Researcher: How does a binder grip a surface where several arginines and a glutamate lie close to a greasy stretch of valines and prolines? It has to cover the nonpolar atoms without leaving charges stripped of water and unpaired. That is the problem at this site on a bacterial HTH hxlR-type domain-containing protein, and our binder is a nanobody.

Target: MGKRKENSTNMLNEKTLMECELLYAVCKIGGRWKLLILCKLENGKLRFSEIKRIIPQITERMLALQLRELEKDGLVKRTVYAEVPPRVDYELTDISKELIPVWRQLEDWAVKHKKSVAE

Starting nanobody: AVQLQASGGGFVQPGGSLRLSCAASGFTFSIEFMGWFRQAPGKEREFVSAIYLSDGSTYYADSVKGRFTISRDNSKNTVYLQMNSLRAEDTATYYCAAPDEGWDFGEENLKYWGQGTQVTVSS

Folding the sequences together gives this model.
């Protein structure tokens, strides 16, 4: 049952999997802002100004940095429309939509934690 | 901060050509769009053209399509506006402008503006 040890290339993939996959996830979606931004994109495309408006606590510079990193990691798709003047929208990629049930579970856990520390 | 420097204006007869340049300096890696606006005396400032610097996609107001061509030289952080078949109604002060990273042209006040360069088309 699952006793197969694969050689060179598959061993490198297995060594990567021997690393903590939770650490990989934290590197991609961790921090104060990335999951919040992804959550706000759940219901469709938003322009930069619209994201900033619904997350007023983030600075413009931080939002731009976070969106650039999310795009680089394939979690957000940035689209430039051929309008005059040109318009830009951001949306979840297919892989980041798979995070929706994940952050729902994180939200559920947060409710429990808040109750536990409120006494 | 980003500074934009526009140049290349001048006097020209109708049907003539001019080439405007806009050089960006400072933290230019954050600039994704650069474009041109113009303002004639007594009129509101209007969009002329823009270019998306990463892929070179170009955008033009209907009033200049077919006559103006925007282009870029990313190695010099410079955008050019080739203006052909100039008309008297193209007389204006031309401004180079760029939004901050993440913003688009139709969103809010553009953050970076160059000094204007005068284009006068006179018969």

Modeller: The structures here are computed, so every effect on binding is a prediction rather than a measurement. Numbering runs sequentially along each chain, without an antibody scheme. At the start, the nanobody's F33, F47, A50, Y59 and F105 gather around the target loop carrying P86. Its acidic residues reach the target's arginines: E32 pairs with R78, E101 with R68, and D104 and E107 with R47.

Researcher: Take that as the working design. What does E32D in CDR1 do?

Modeller: Predicted affinity decreases. E32 forms a salt bridge with target R78, and the variant cannot be placed reliably on the target. Aspartate keeps the charge but is a methylene shorter, so reach may be the problem. E32 stays.

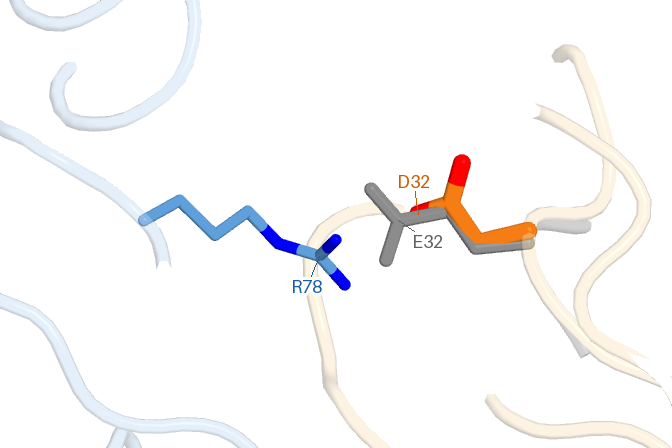
E32D is overlaid on the earlier design's pose near target R78, with the old side chain gray, the new one orange and the target's residues blue. The close-ups each come from a single predicted structure, whose polar contacts are dashed; some don't hold up in repeat predictions, and the text doesn't count them.

Researcher: And G106L, in CDR3?

Modeller: It is predicted to be neutral. The glycine's backbone hydrogen bond to target R47 gives way to a leucine contact with target P85. A polar interaction seems to be traded for a nonpolar one of similar worth, and the working design keeps glycine.

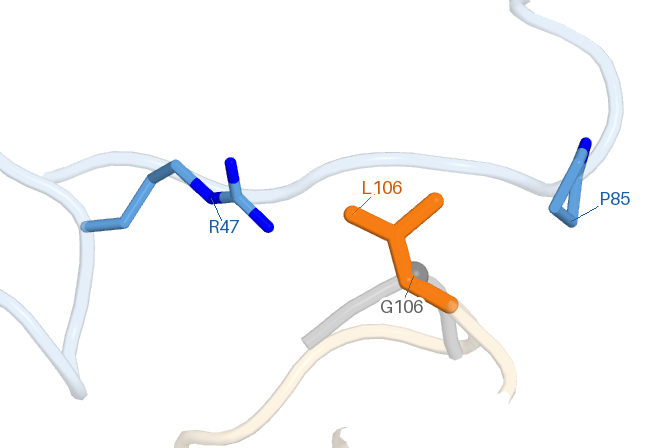
G106L is shown with target R47 and P85.

Researcher: What about W103S in the same loop?

Modeller: Computed binding goes up, and this becomes the working design. Tryptophan lies against target F48, S49 and E60, whereas serine touches only F48. The binder's Y52 also stops leaning on target R78. These lost contacts do not explain the gain.

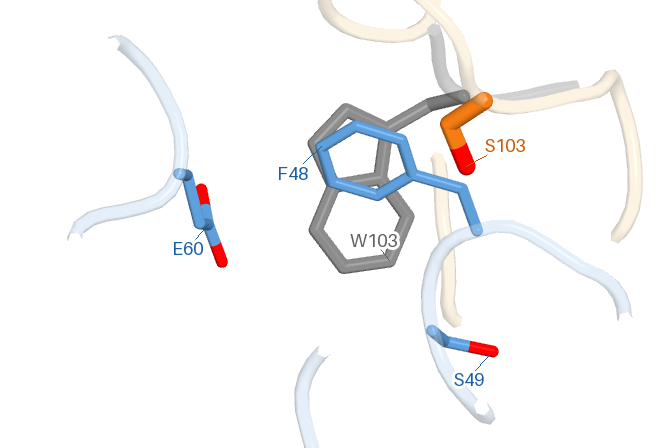
W103S is shown with target F48, S49 and E60.

Researcher: With S103 in place, how does G106L fare?

Modeller: This time the modelled interface deteriorates, so glycine remains. Here G106 only grazes target R47. Leucine settles against target R47 and R87, while the binder's D104 loses its salt bridge to R47. That uncompensated loss may be the cost. The same substitution can sit differently once a neighbour has changed.

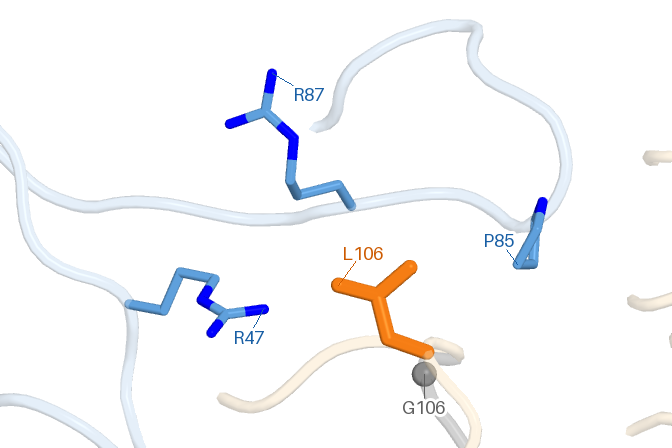
G106L appears beside target R47, P85 and R87.

Researcher: Suppose E32D, Y59F, G102D and S103T come together, across all three CDRs.

Modeller: Predicted affinity decreases sharply, and the variant is set aside. In the working design, E32 pairs with target R78, Y59 rests on target P86, the G102 backbone hydrogen-bonds to target Y90, and S103 meets target F48. The variant has no dependable bound arrangement. E32D is unfavorable alone in the starting design, but the blame here cannot be divided.

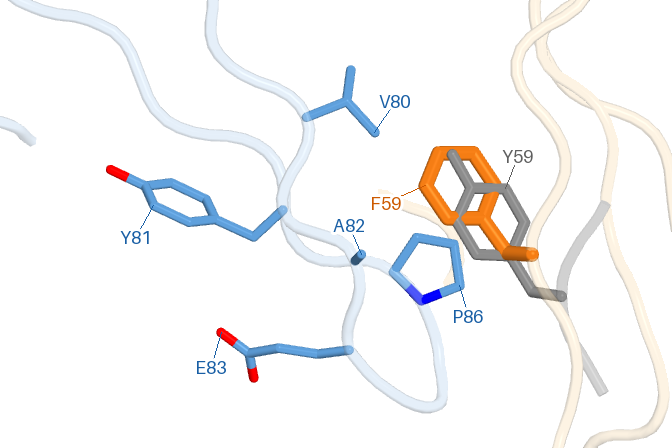
Y59F is shown with target V80, Y81, A82, E83 and P86.

Researcher: What happens with F33D in CDR1?

Modeller: It is predicted to be strongly deleterious, so F33 is kept. The ring covers target V80, P86 and V88, and with aspartate the binding geometry becomes uncertain. A carboxylate probably suits this patch poorly, since it would shed water to face hydrocarbon side chains that offer nothing in return.

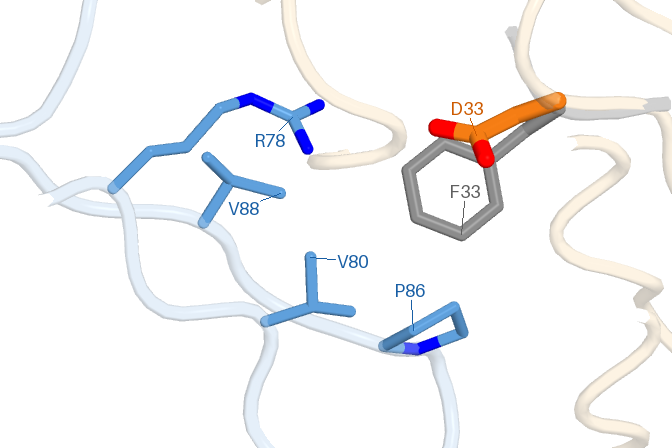
F33D is overlaid on the earlier pose, with target R78, V80, P86 and V88.

Researcher: How about D104Q in CDR3?

Modeller: Computed binding goes down steeply. D104 forms a salt bridge with target R47, fits against target R87 and V88, and hydrogen-bonds to the V88 backbone. Glutamine is longer and uncharged, and may be unable to reproduce that fit, although the variant's placement is too uncertain to show how. Aspartate stays.

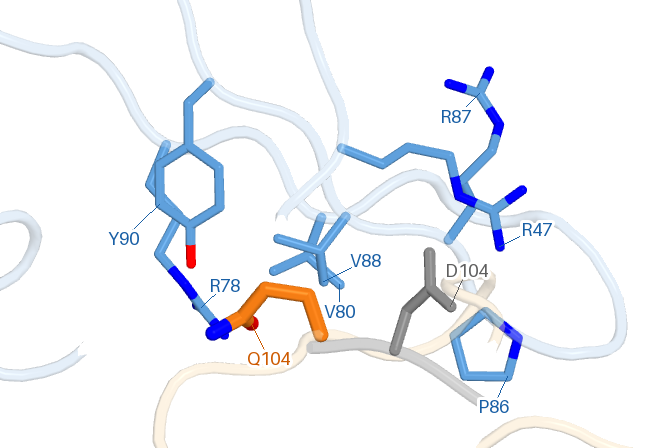
D104Q is overlaid on the earlier pose, among target residues including R47, R87 and V88.

Researcher: And Y52V in CDR2?

Modeller: The modelled interface deteriorates, and Y52 is retained. Tyrosine hydrogen-bonds to target R78 and lies against target V80, while valine makes no consistent contact. Its short, branched side chain probably cannot span the gap.

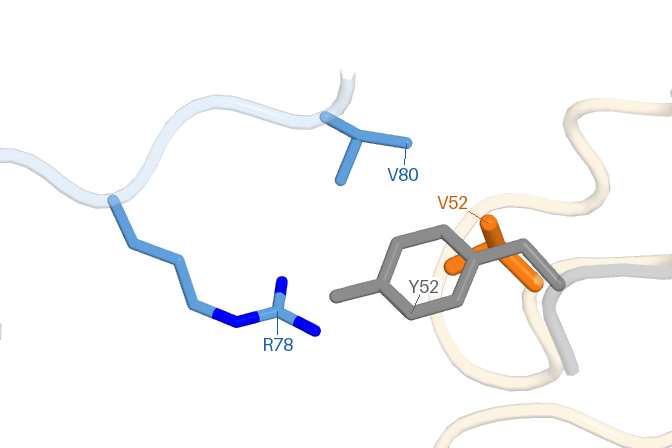
Y52V is shown with target R78 and V80.

Researcher: Back in CDR3, what does D104S do?

Modeller: Predicted affinity decreases greatly, so the working design is unchanged. No trustworthy complex emerges in place of aspartate's contacts with target R47, R87 and V88. Serine is small and can hydrogen-bond, but a hydroxyl is apparently no substitute for this carboxylate.

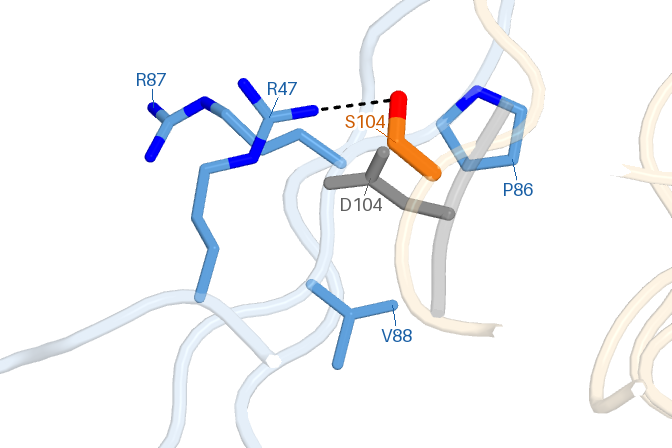
D104S is shown with target R47, P86, R87 and V88.

Researcher: What about S103Y next door?

Modeller: The modelled interface improves, and Y103 enters the working design. Serine touches only target F48. Tyrosine reaches F48, S49 and E60, as tryptophan does, and adds a hydrogen bond to E60. A ring that also offers the glutamate a polar partner may explain why tyrosine does better than serine here while tryptophan does worse.

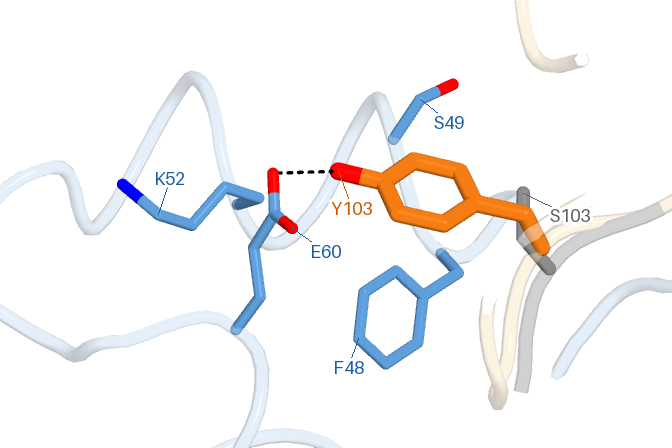
S103Y is shown with target F48, S49, K52 and E60.

Researcher: Further along CDR3, how does N109D fare?

Modeller: Computed binding goes down, so N109 stays. Asparagine brushes target R47 and S49, and aspartate finds no lasting partner. Elsewhere, the binder's E107 replaces its E108 in pairing with target R47, and the backbone hydrogen bonds from G102 to target Y90 and from F105 to target P86 disappear. This suggests a cost spread along a shifted loop.

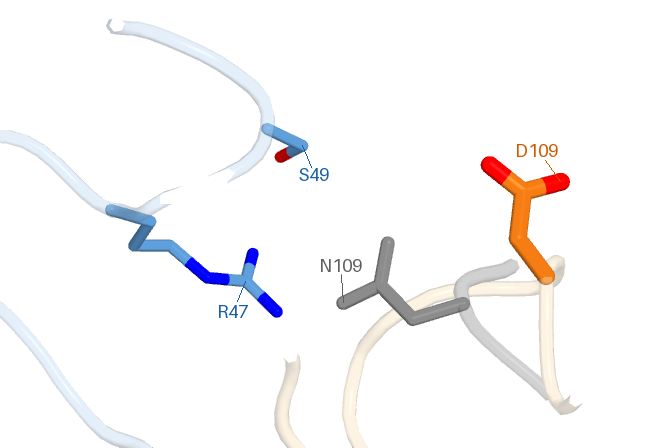
N109D is shown with target R47 and S49.

Researcher: Now combine Y59M in CDR2 with G102E, Y103S and F105A in CDR3.

Modeller: That combination is predicted to be highly deleterious and is not carried forward. Beforehand, Y59 contacts target A82 and P86, G102 bonds to target Y90, Y103 covers target F48, S49 and E60, and F105 lies along target P85 and P86. Afterwards, the binder's position is unresolved. Removing so much aromatic surface while adding a charge could be responsible, but no single change is isolated.

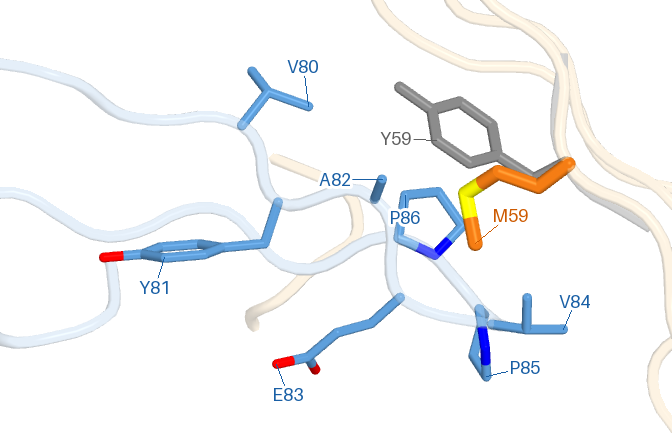
Y59M is overlaid on the earlier pose, beside the target stretch from V80 to P86.

Researcher: What does D100N in CDR3 do?

Modeller: Predicted affinity decreases, and D100 is kept. Aspartate sits near the like charge of target E60, and asparagine turns that into a hydrogen bond. However, the binder's G102 and F105 again lose their backbone bonds to target Y90 and P86. Relieving a local repulsion seems not to repay disturbing the rest of the loop.

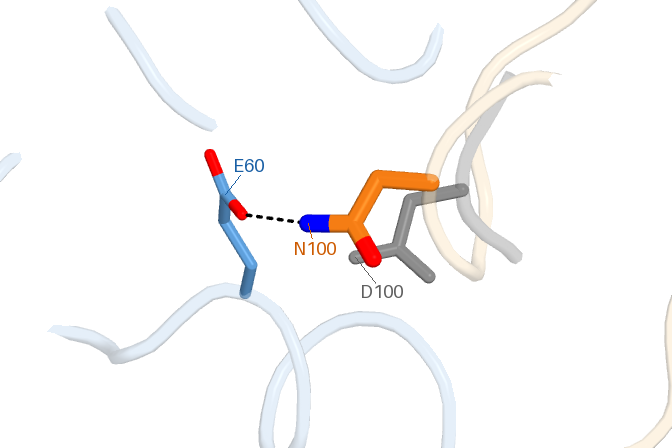
D100N is shown with target E60.

Researcher: And G102W, two residues along?

Modeller: The modelled interface deteriorates severely, so glycine stays. G102 bonds to target Y90 through its backbone, and the tryptophan variant has no credible placement. Glycine may allow a close approach or a backbone turn that side chains obstruct. That would also fit the combinations containing G102D and G102E, though they cannot prove it.

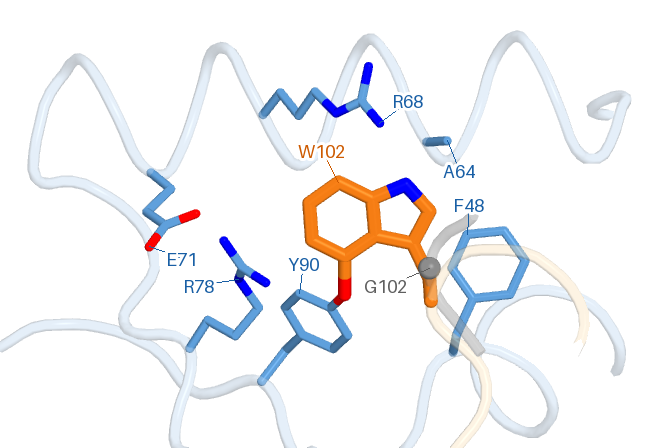
G102W appears among target residues including F48, R68, R78 and Y90.

Researcher: What about D104E, which keeps the charge?

Modeller: Computed binding goes down by a wide margin, and D104 remains. Aspartate's contacts with target R47, R87 and V88 again give way to an uncertain complex. Taken with glutamine and serine, this suggests that the position needs a carboxylate at just aspartate's distance from the backbone.

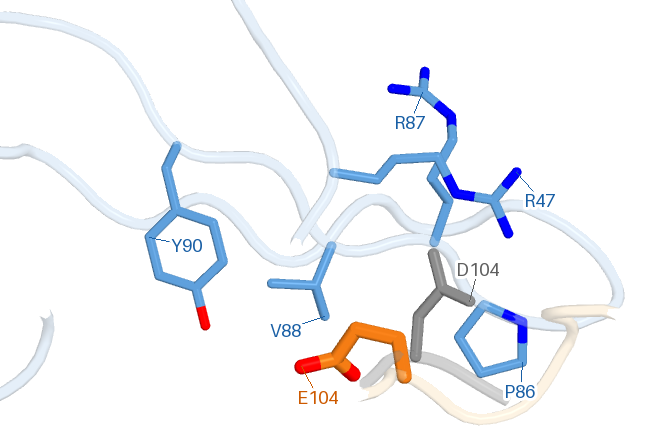
D104E is overlaid on the earlier pose, with target R47, P86, R87, V88 and Y90.

Researcher: Suppose Y52L in CDR2 joins Y103S, G106L and N109D in CDR3.

Modeller: Predicted affinity increases, and all four enter the working design. L52 gives up tyrosine's hydrogen bond to target R78 and only skims target V80. S103 keeps target F48 but releases S49 and E60, and the binder's Y59 leaves target A82. In exchange, L106 lies against target R47 and R87, whereas glycine only brushes P85 and P86. D109 turns asparagine's faint contacts into a salt bridge with target R47 and a hydrogen bond to target S49. Target E60 gains a salt bridge from the binder's K111 and contact with its D100.

G106L and N109D are each unhelpful alone, and Y103S undoes an earlier gain, so the changes appear to depend on one another. Perhaps CDR3 settles differently and finds new partners for R47 and E60, but no one change can take the credit.

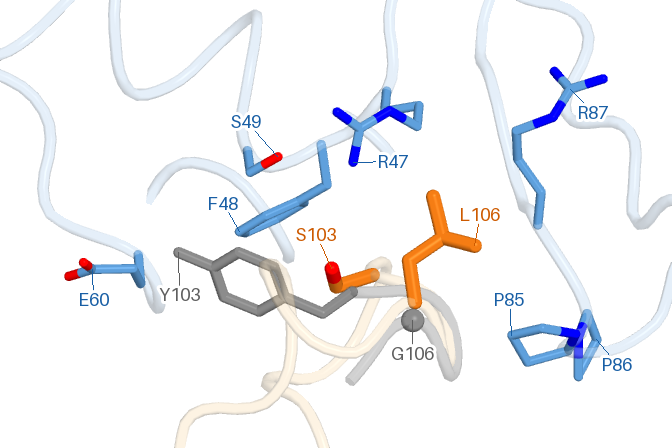
Y103S and G106L are shown with target residues including R47, F48, S49, E60 and R87.

Researcher: From there, what about T28W in CDR1 with S103Y, D109T and K111Y in CDR3?

Modeller: Together they are predicted to be strongly deleterious, and none is adopted. They replace T28, which hydrogen-bonds to target R61, S103, which touches target F48, and D109 and K111, which pair with target R47 and E60. The new contacts cannot be read reliably. Lost charge pairing and added bulk are both plausible causes, and tyrosine's earlier benefit at 103 need not carry into this setting.

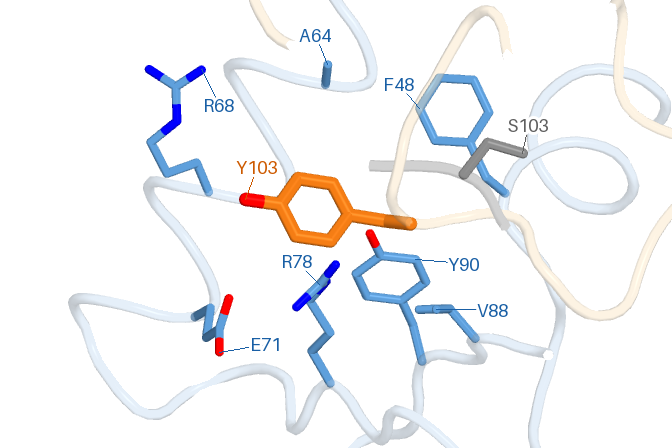
S103Y is overlaid on the earlier pose, among target residues including F48, V88 and Y90.

Researcher: And E108K in CDR3?

Modeller: Computed binding goes down sharply, so E108 stays. Glutamate forms a salt bridge with target R47, while lysine holds no stable contact. The binder's D100 also loses touch with target E60, although its L52 moves against target V80. A positive charge near an arginine probably turns attraction into repulsion.

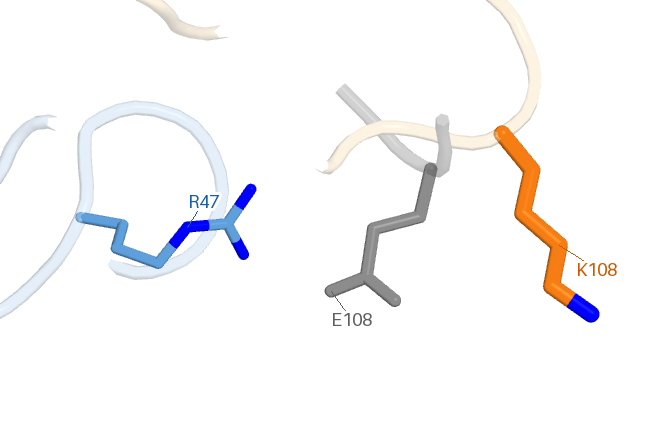
E108K is shown with target R47.

Researcher: Which design comes out best overall?

Modeller: The one carrying Y52L, W103S, G106L and N109D relative to the start. Its predicted binding is far better than the starting nanobody's, and its interface is modelled with confidence.

Final nanobody: AVQLQASGGGFVQPGGSLRLSCAASGFTFSIEFMGWFRQAPGKEREFVSAILLSDGSTYYADSVKGRFTISRDNSKNTVYLQMNSLRAEDTATYYCAAPDEGSDFLEEDLKYWGQGTQVTVSS

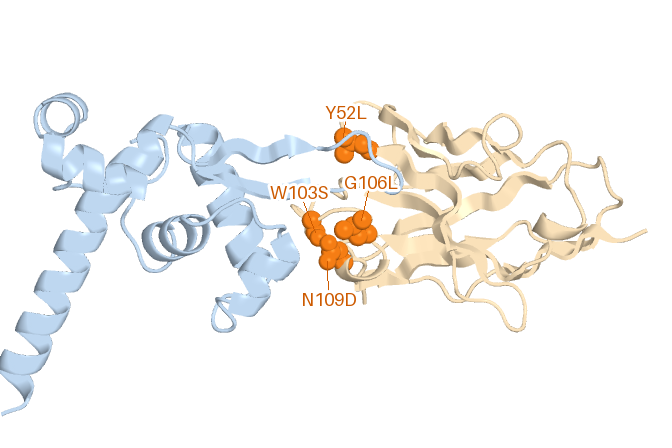
The whole final complex is shown with the target pale blue, the binder pale orange and the side chains that differ from the start as orange spheres.

Researcher: So what does this target want from a binder?

Modeller: The predictions favor a nonpolar, largely aromatic cradle around target P86, made by the binder's F33, F47, A50, Y59 and F105. Of these, only F33 is changed alone, and a charge there is very costly. In CDR3 they favor glycine at 102, approaching target Y90, and aspartate at 104, bonding to the target's V88 backbone, a contact that persists in the final design even without D104's salt bridge.

Around that core, they favor complementary charges with enough reach: the binder's E32 for target R78, E101 for R68, E108 and D109 for R47, and K111 for E60. Positions 52, 103, 106 and 109 are best judged together, with leucine, serine, leucine and aspartate the preferred set. The predictions argue against shortening E32, putting valine at 52, adding bulk at 102, replacing D104 even with glutamate, or reversing the charge at 108. They also warn against fixing a local charge mismatch at the expense of CDR3's backbone hydrogen bonds to the target.